An isoleucine on a helix, ringed by hydrophobic side chains of the starting binder, marked the site on the target, a putative pre-16S rRNA nuclease from Chloroflexota. The binder was a 68-residue minibinder with two helices joined by a loop.

Target sequence: MRELAIADTGRLLGVDYGDARIGLAISDPTGTIATPIEAIKAAGLADAENISKIATEIEARGIVVGLPLSLDGSQGLAARKVNAFCARLRKTTDLQVIAWDERMTTVAAHSLLRAAGKSPSKARGKERGKIDSASAAIILDSYMQSISNKH

Starting binder: SKAALKAELERLKQQNIGHLAELRKLIKGAYRNGLEDDEDFTGAFHYYYDKVMANNAKMERTIEKLQQ

All structures and binding outcomes described here were computed, and none was measured. Each mutation was made in the running best, initially the starting binder.

## Design 1: Asp37

The first design had tryptophan in place of Asp37, a loop residue that grazed the target's Lys122, Ala123 and Arg128. It ranked about the same and was set aside. In a shifted pose, the tryptophan lay against target Ala123 and Ile131 while binder Phe41 left Ile131, perhaps an even trade.

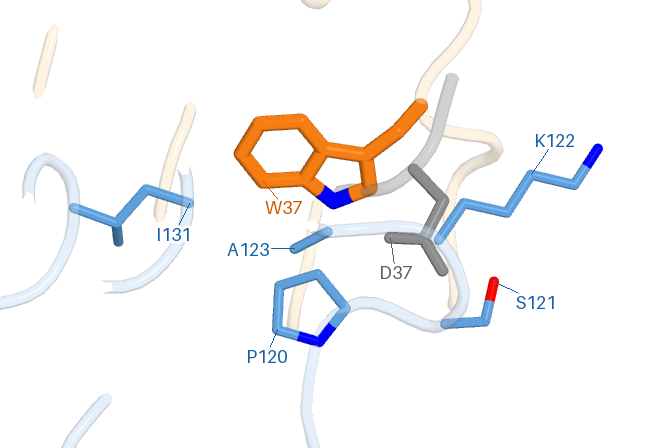
Tryptophan (orange) in place of Asp37 (gray, overlaid on the new pose), with target Lys122, Ala123 and Ile131 (blue). Dashes in these pictures mark polar contacts in a single prediction; the discussion ignores those that don't recur across predictions.

## Design 2: Phe45

Leucine went in place of Phe45, whose ring on the second helix rested against target Lys130, Ile131 and Ala134. The result was a poorer predicted binder, so phenylalanine stayed. The variant could not be placed reliably on the target; the smaller leucine may have underfilled this nonpolar patch.

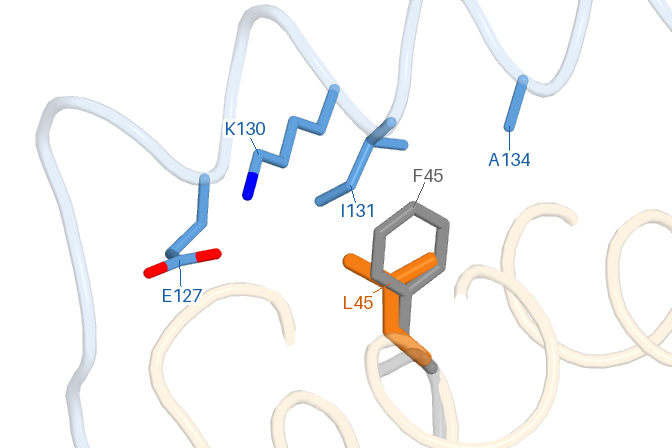
Leucine in place of Phe45, overlaid on the earlier pose, with target Lys130, Ile131 and Ala134.

## Design 3: Glu39

Histidine in place of Glu39 altered a second-helix position with no stable target contact. Predicted affinity held level, and glutamate was retained. The pose moved, but histidine found no partner either.

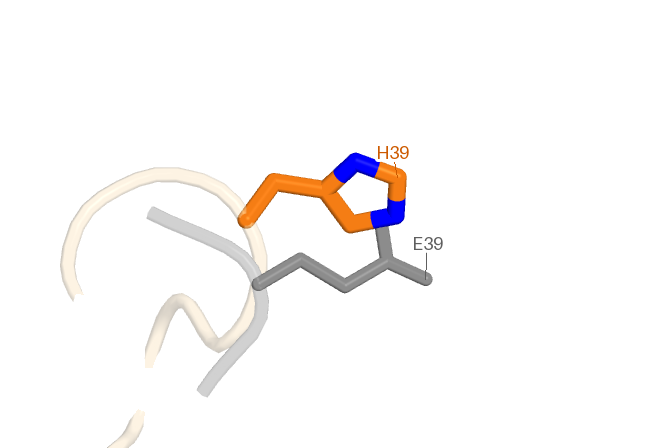
Histidine in place of Glu39, with the old binder overlaid on the new pose.

## Design 4: Tyr49

Phenylalanine in place of Tyr49 removed the hydroxyl from a ring lying against target Pro36 and Lys130. The ranking hardly moved, and the mutation was dropped. In a shifted pose, phenylalanine kept both partners and added Ala134, suggesting that the hydroxyl was dispensable.

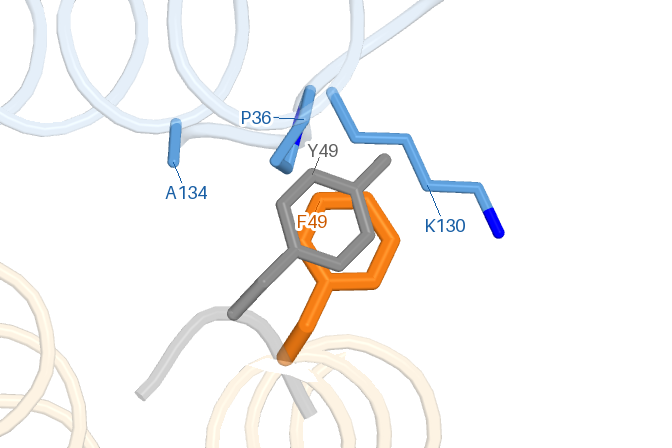
Phenylalanine in place of Tyr49, beside target Pro36, Lys130 and Ala134.

## Design 5: Lys25

On the first helix, valine went in place of Lys25, which had no lasting contact with the target. Predicted affinity rose sharply, and this became the running best. Valine only brushed target Ala109 and Leu112, but the pose shifted, bringing binder Tyr31 onto target Ile131 and binder Glu36 onto target Arg128. A short, uncharged side chain may have let the helix settle beside this nonpolar surface, though valine's own contacts did not explain so large a gain.

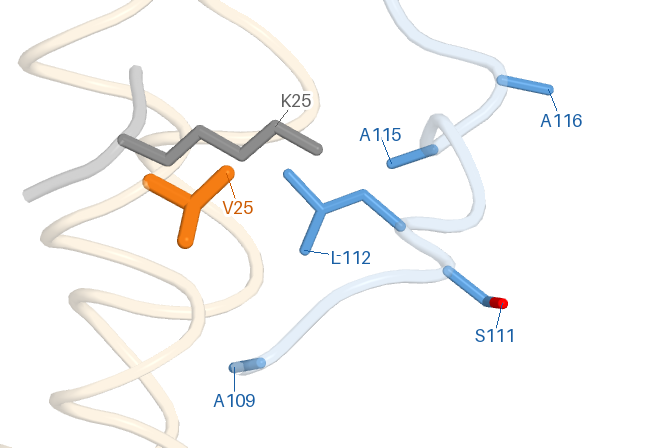
Valine in place of Lys25, near target Ala109 and Leu112.

## Design 6: Tyr31

Arginine was put in place of Tyr31, which now leaned on target Ile131 from late in the first helix. The modelled interface improved, and the mutation joined Val25 in the running best. Arginine formed salt bridges with target Asp16 and Asp132, probably supplying a complementary charge that tyrosine could not offer. Elsewhere, binder Glu22 gained packing and a hydrogen bond at target His110, and binder Glu36 reached Ile131.

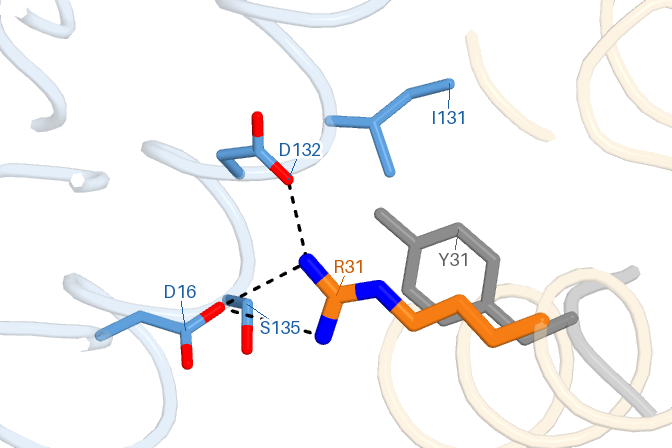
Arginine in place of Tyr31, with target Asp16, Ile131 and Asp132.

## Design 7: Tyr47

This design carried phenylalanine in place of Tyr47, a second-helix residue without a consistent target partner. It ranked alongside the running best and was not kept. The ring met target Ala116, but binder Tyr49 lost target Lys130, possibly offsetting the new contact.

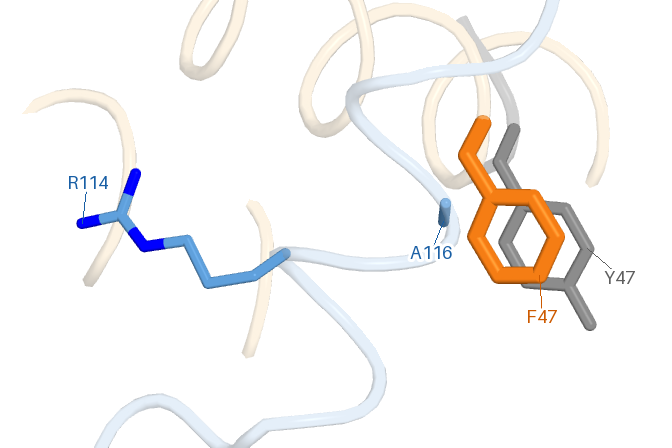
Phenylalanine in place of Tyr47, near target Arg114 and Ala116.

## Design 8: Glu22

Lysine in place of Glu22 reversed the charge of a residue that touched target Ala109 and His110 and hydrogen-bonded to the backbone of His110 and Ser111. Predicted affinity fell, and glutamate stayed. Lysine lay against target Leu112 in a shifted pose that separated binder Met53 from target Thr35 and set binder Glu36 near the like-charged target Asp132. Lysine's side chain cannot accept hydrogen bonds, which may have prompted this rearrangement.

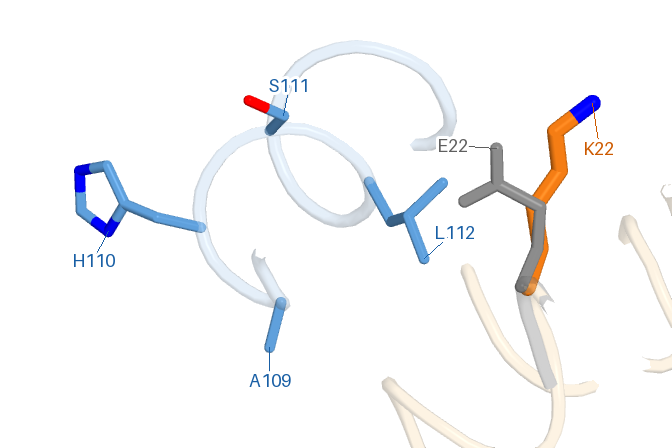
Lysine in place of Glu22, beside target Ala109, His110, Ser111 and Leu112.

## Design 9: Ala57

Lysine went in place of Ala57, which did not engage the target. The ranking was essentially unchanged, so alanine remained. The longer side chain also found no partner, presumably staying in solvent.

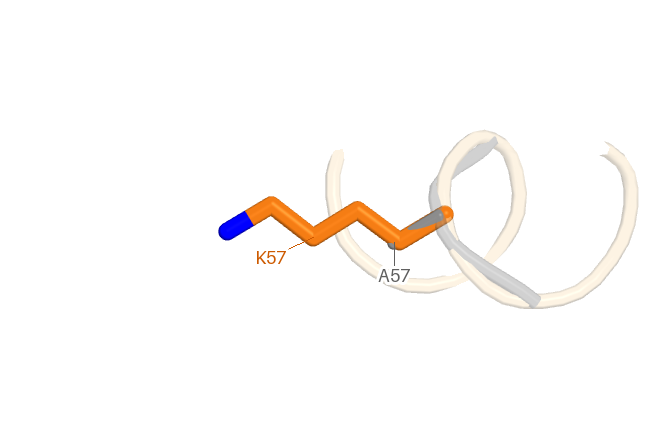
Lysine in place of Ala57, with no target residue close enough to show.

## Design 10: Tyr49

Methionine was tried in place of Tyr49, by now in contact with target Pro36, Lys130 and Ala134. It gave a comparable predicted binder and was not adopted. Methionine held only Pro36, implying that a flexible hydrophobic chain could substitute for the ring.

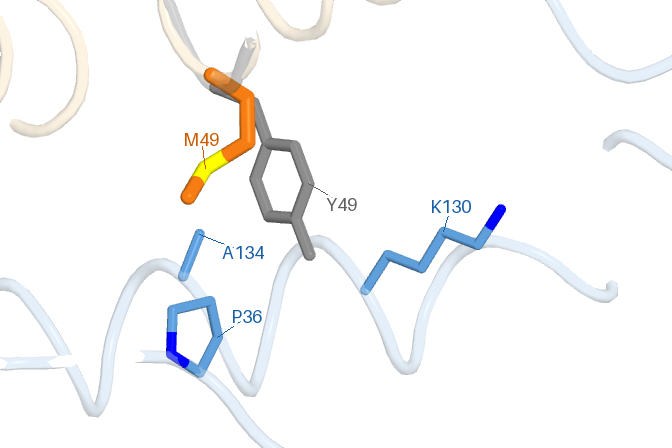
Methionine in place of Tyr49, with target Pro36, Lys130 and Ala134.

## Design 11: Leu9

Glycine in place of Leu9 removed a first-helix side chain that skimmed target Thr32. Predicted affinity stayed about level, and leucine was retained. Glycine made no stable contact, while binder Asn16 took over from Asn56 in bonding to the backbone of target Ala34, perhaps a balanced exchange.

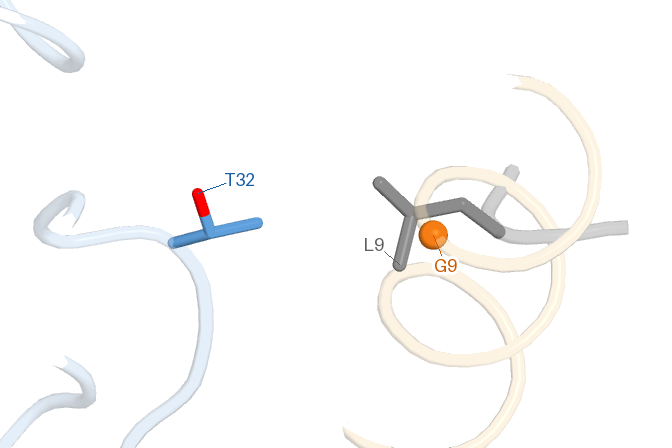
Glycine in place of Leu9, near target Thr32.

## Design 12: Tyr47

Glutamine went in place of Tyr47, which still lacked a regular partner. The design ranked much the same and was left behind. Glutamine was equally unengaged, while binder Glu36 gained a salt bridge to target Arg128 but approached target Asp132, an attraction and a repulsion that may have cancelled.

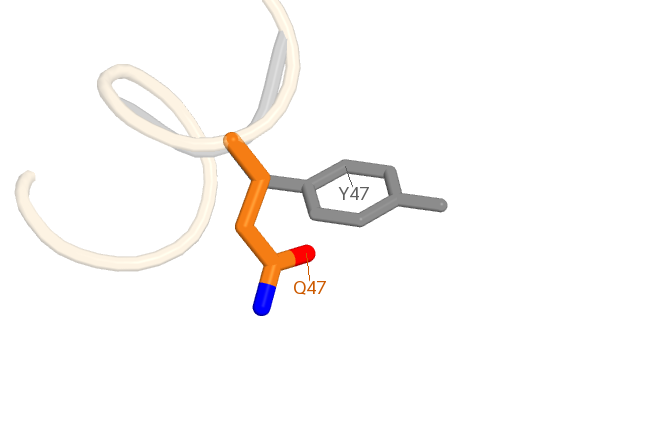
Glutamine in place of Tyr47, with the old binder overlaid on the new pose.

## Design 13: Glu39

Next came tyrosine in place of Glu39, now in faint contact with target Ser119 and Ser121. The modelled interface neither improved nor deteriorated, and the running best stood. The ring rested on Ser119, which probably offered little nonpolar surface to bury.

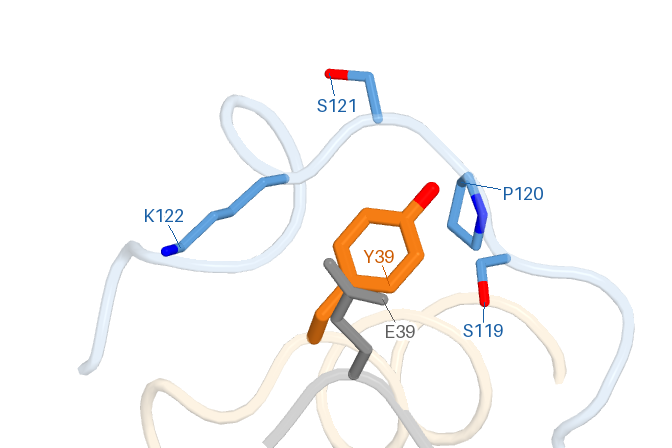
Tyrosine in place of Glu39, beside target Ser119, Pro120 and Ser121.

## Design 14: Asn56

Arginine was put in place of Asn56, which sat against target Ile33 and hydrogen-bonded to Thr35 and the Ala34 backbone. The design ranked far lower and was discarded. Arginine still bonded to Thr35 and reached the Pro36 backbone, but the pose shifted and binder Glu22 lost target Ala109 and His110. The long side chain was probably a poor fit where compact asparagine had sat close to the target strand.

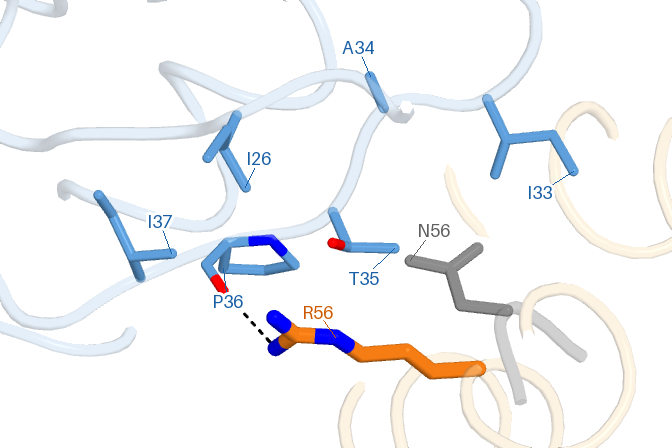
Arginine in place of Asn56, with target Ile33, Ala34, Thr35 and Pro36.

## Design 15: Tyr48

Histidine in place of Tyr48 changed a second-helix ring with no persistent target contact. Predicted affinity barely moved, and tyrosine stayed. Histidine was likewise unpaired, suggesting a position peripheral to the interface.

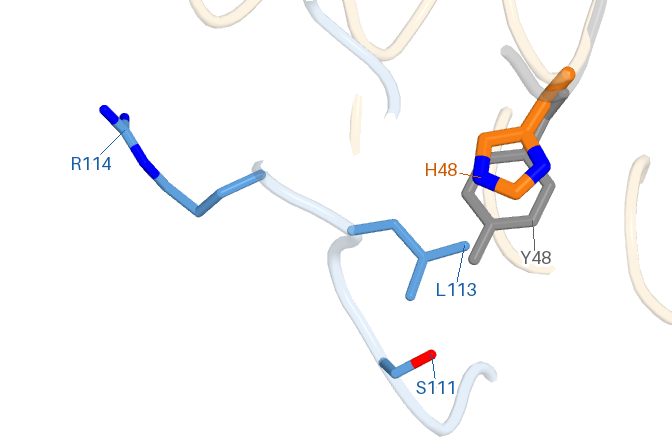
Histidine in place of Tyr48, near target Ser111, Leu113 and Arg114.

## Design 16: His46

Glutamate went in place of His46, a hydrogen-bond partner of target Glu127. The variant ranked level with the running best and did not replace it. In a shifted pose, glutamate formed a salt bridge with target Lys130, a gain plausibly offset by repulsion from Glu127.

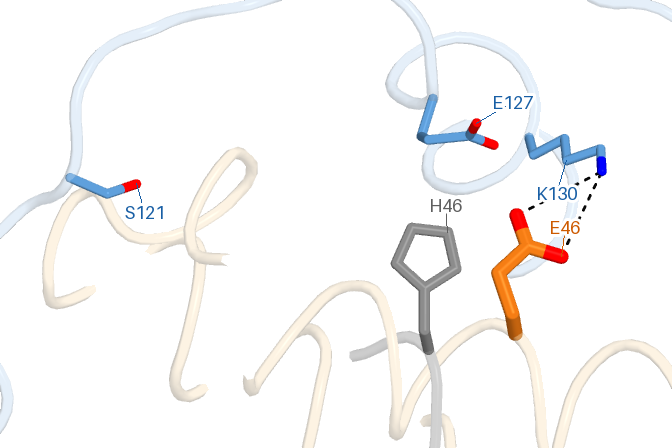
Glutamate in place of His46, with target Glu127 and Lys130.

## Design 17: Leu20

Phenylalanine was put in place of Leu20, which lay against target Ile138 and Asp141 from the first helix. This was a better predicted binder and became the running best. The ring kept both contacts and extended to Ala137, probably covering more of the target helix. Binder Glu39 also gained a salt bridge to target Lys122, while binder Glu22 released target His110.

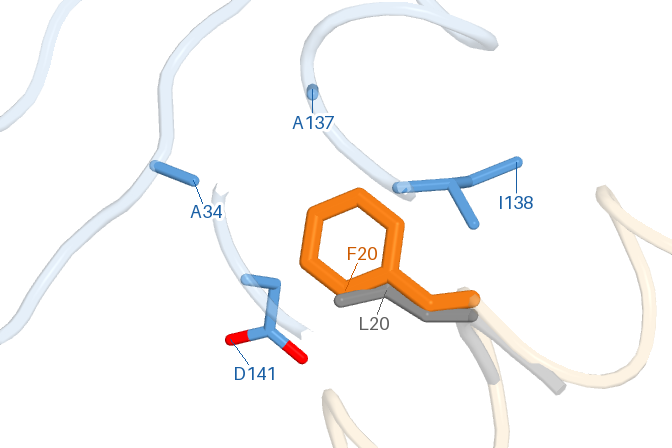
Phenylalanine in place of Leu20, beside target Ala137, Ile138 and Asp141.

## Design 18: Tyr47

With Phe20 present, phenylalanine was again tried in place of Tyr47, which remained clear of the target. The ranking stayed about the same, and the mutation was not kept. The new ring made no lasting contact, so the hydroxyl appeared to matter little.

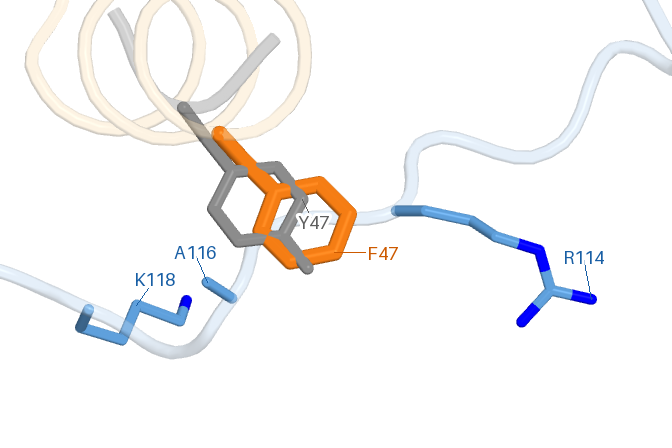
Phenylalanine in place of Tyr47, near target Arg114, Ala116 and Lys118.

## The overall best and the target's preferences

Design 17 was the overall best, combining phenylalanine in place of Leu20, valine in place of Lys25 and arginine in place of Tyr31. It ranked far higher than the starting binder, and its interface was predicted with confidence.

Final binder: SKAALKAELERLKQQNIGHFAELRVLIKGARRNGLEDDEDFTGAFHYYYDKVMANNAKMERTIEKLQQ

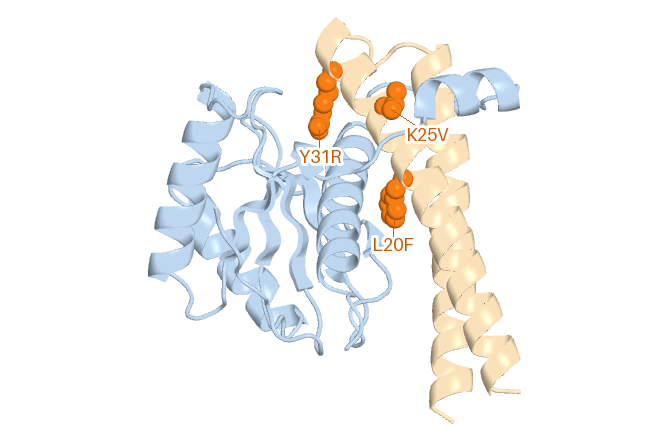
The final complex, with the target in pale blue, the binder in pale orange and the mutated side chains as orange spheres.

On the binder's first helix, the predictions favored an aromatic ring at position 20 over target Ala137 and Ile138, a small hydrophobic residue at 25 beside target Ala109, and arginine at 31 facing target Asp16 and Asp132. Glutamate was preferred to lysine at 22, and in the final model it bonded to the backbone of target Leu113.

On the second helix, they favored phenylalanine at 45, which joined binder Ile27 and Phe41 around target Ile131, and a compact hydrogen-bonding asparagine at 56 against target Ala34 and Thr35. Position 49 accepted tyrosine, phenylalanine or methionine over target Pro36, and the mutations tried at binder positions 9, 37, 39, 46, 47, 48 and 57 made little difference. The predictions argued against lysine at 22 or 25, the smaller leucine at 45 and, most strongly, a long arginine at 56.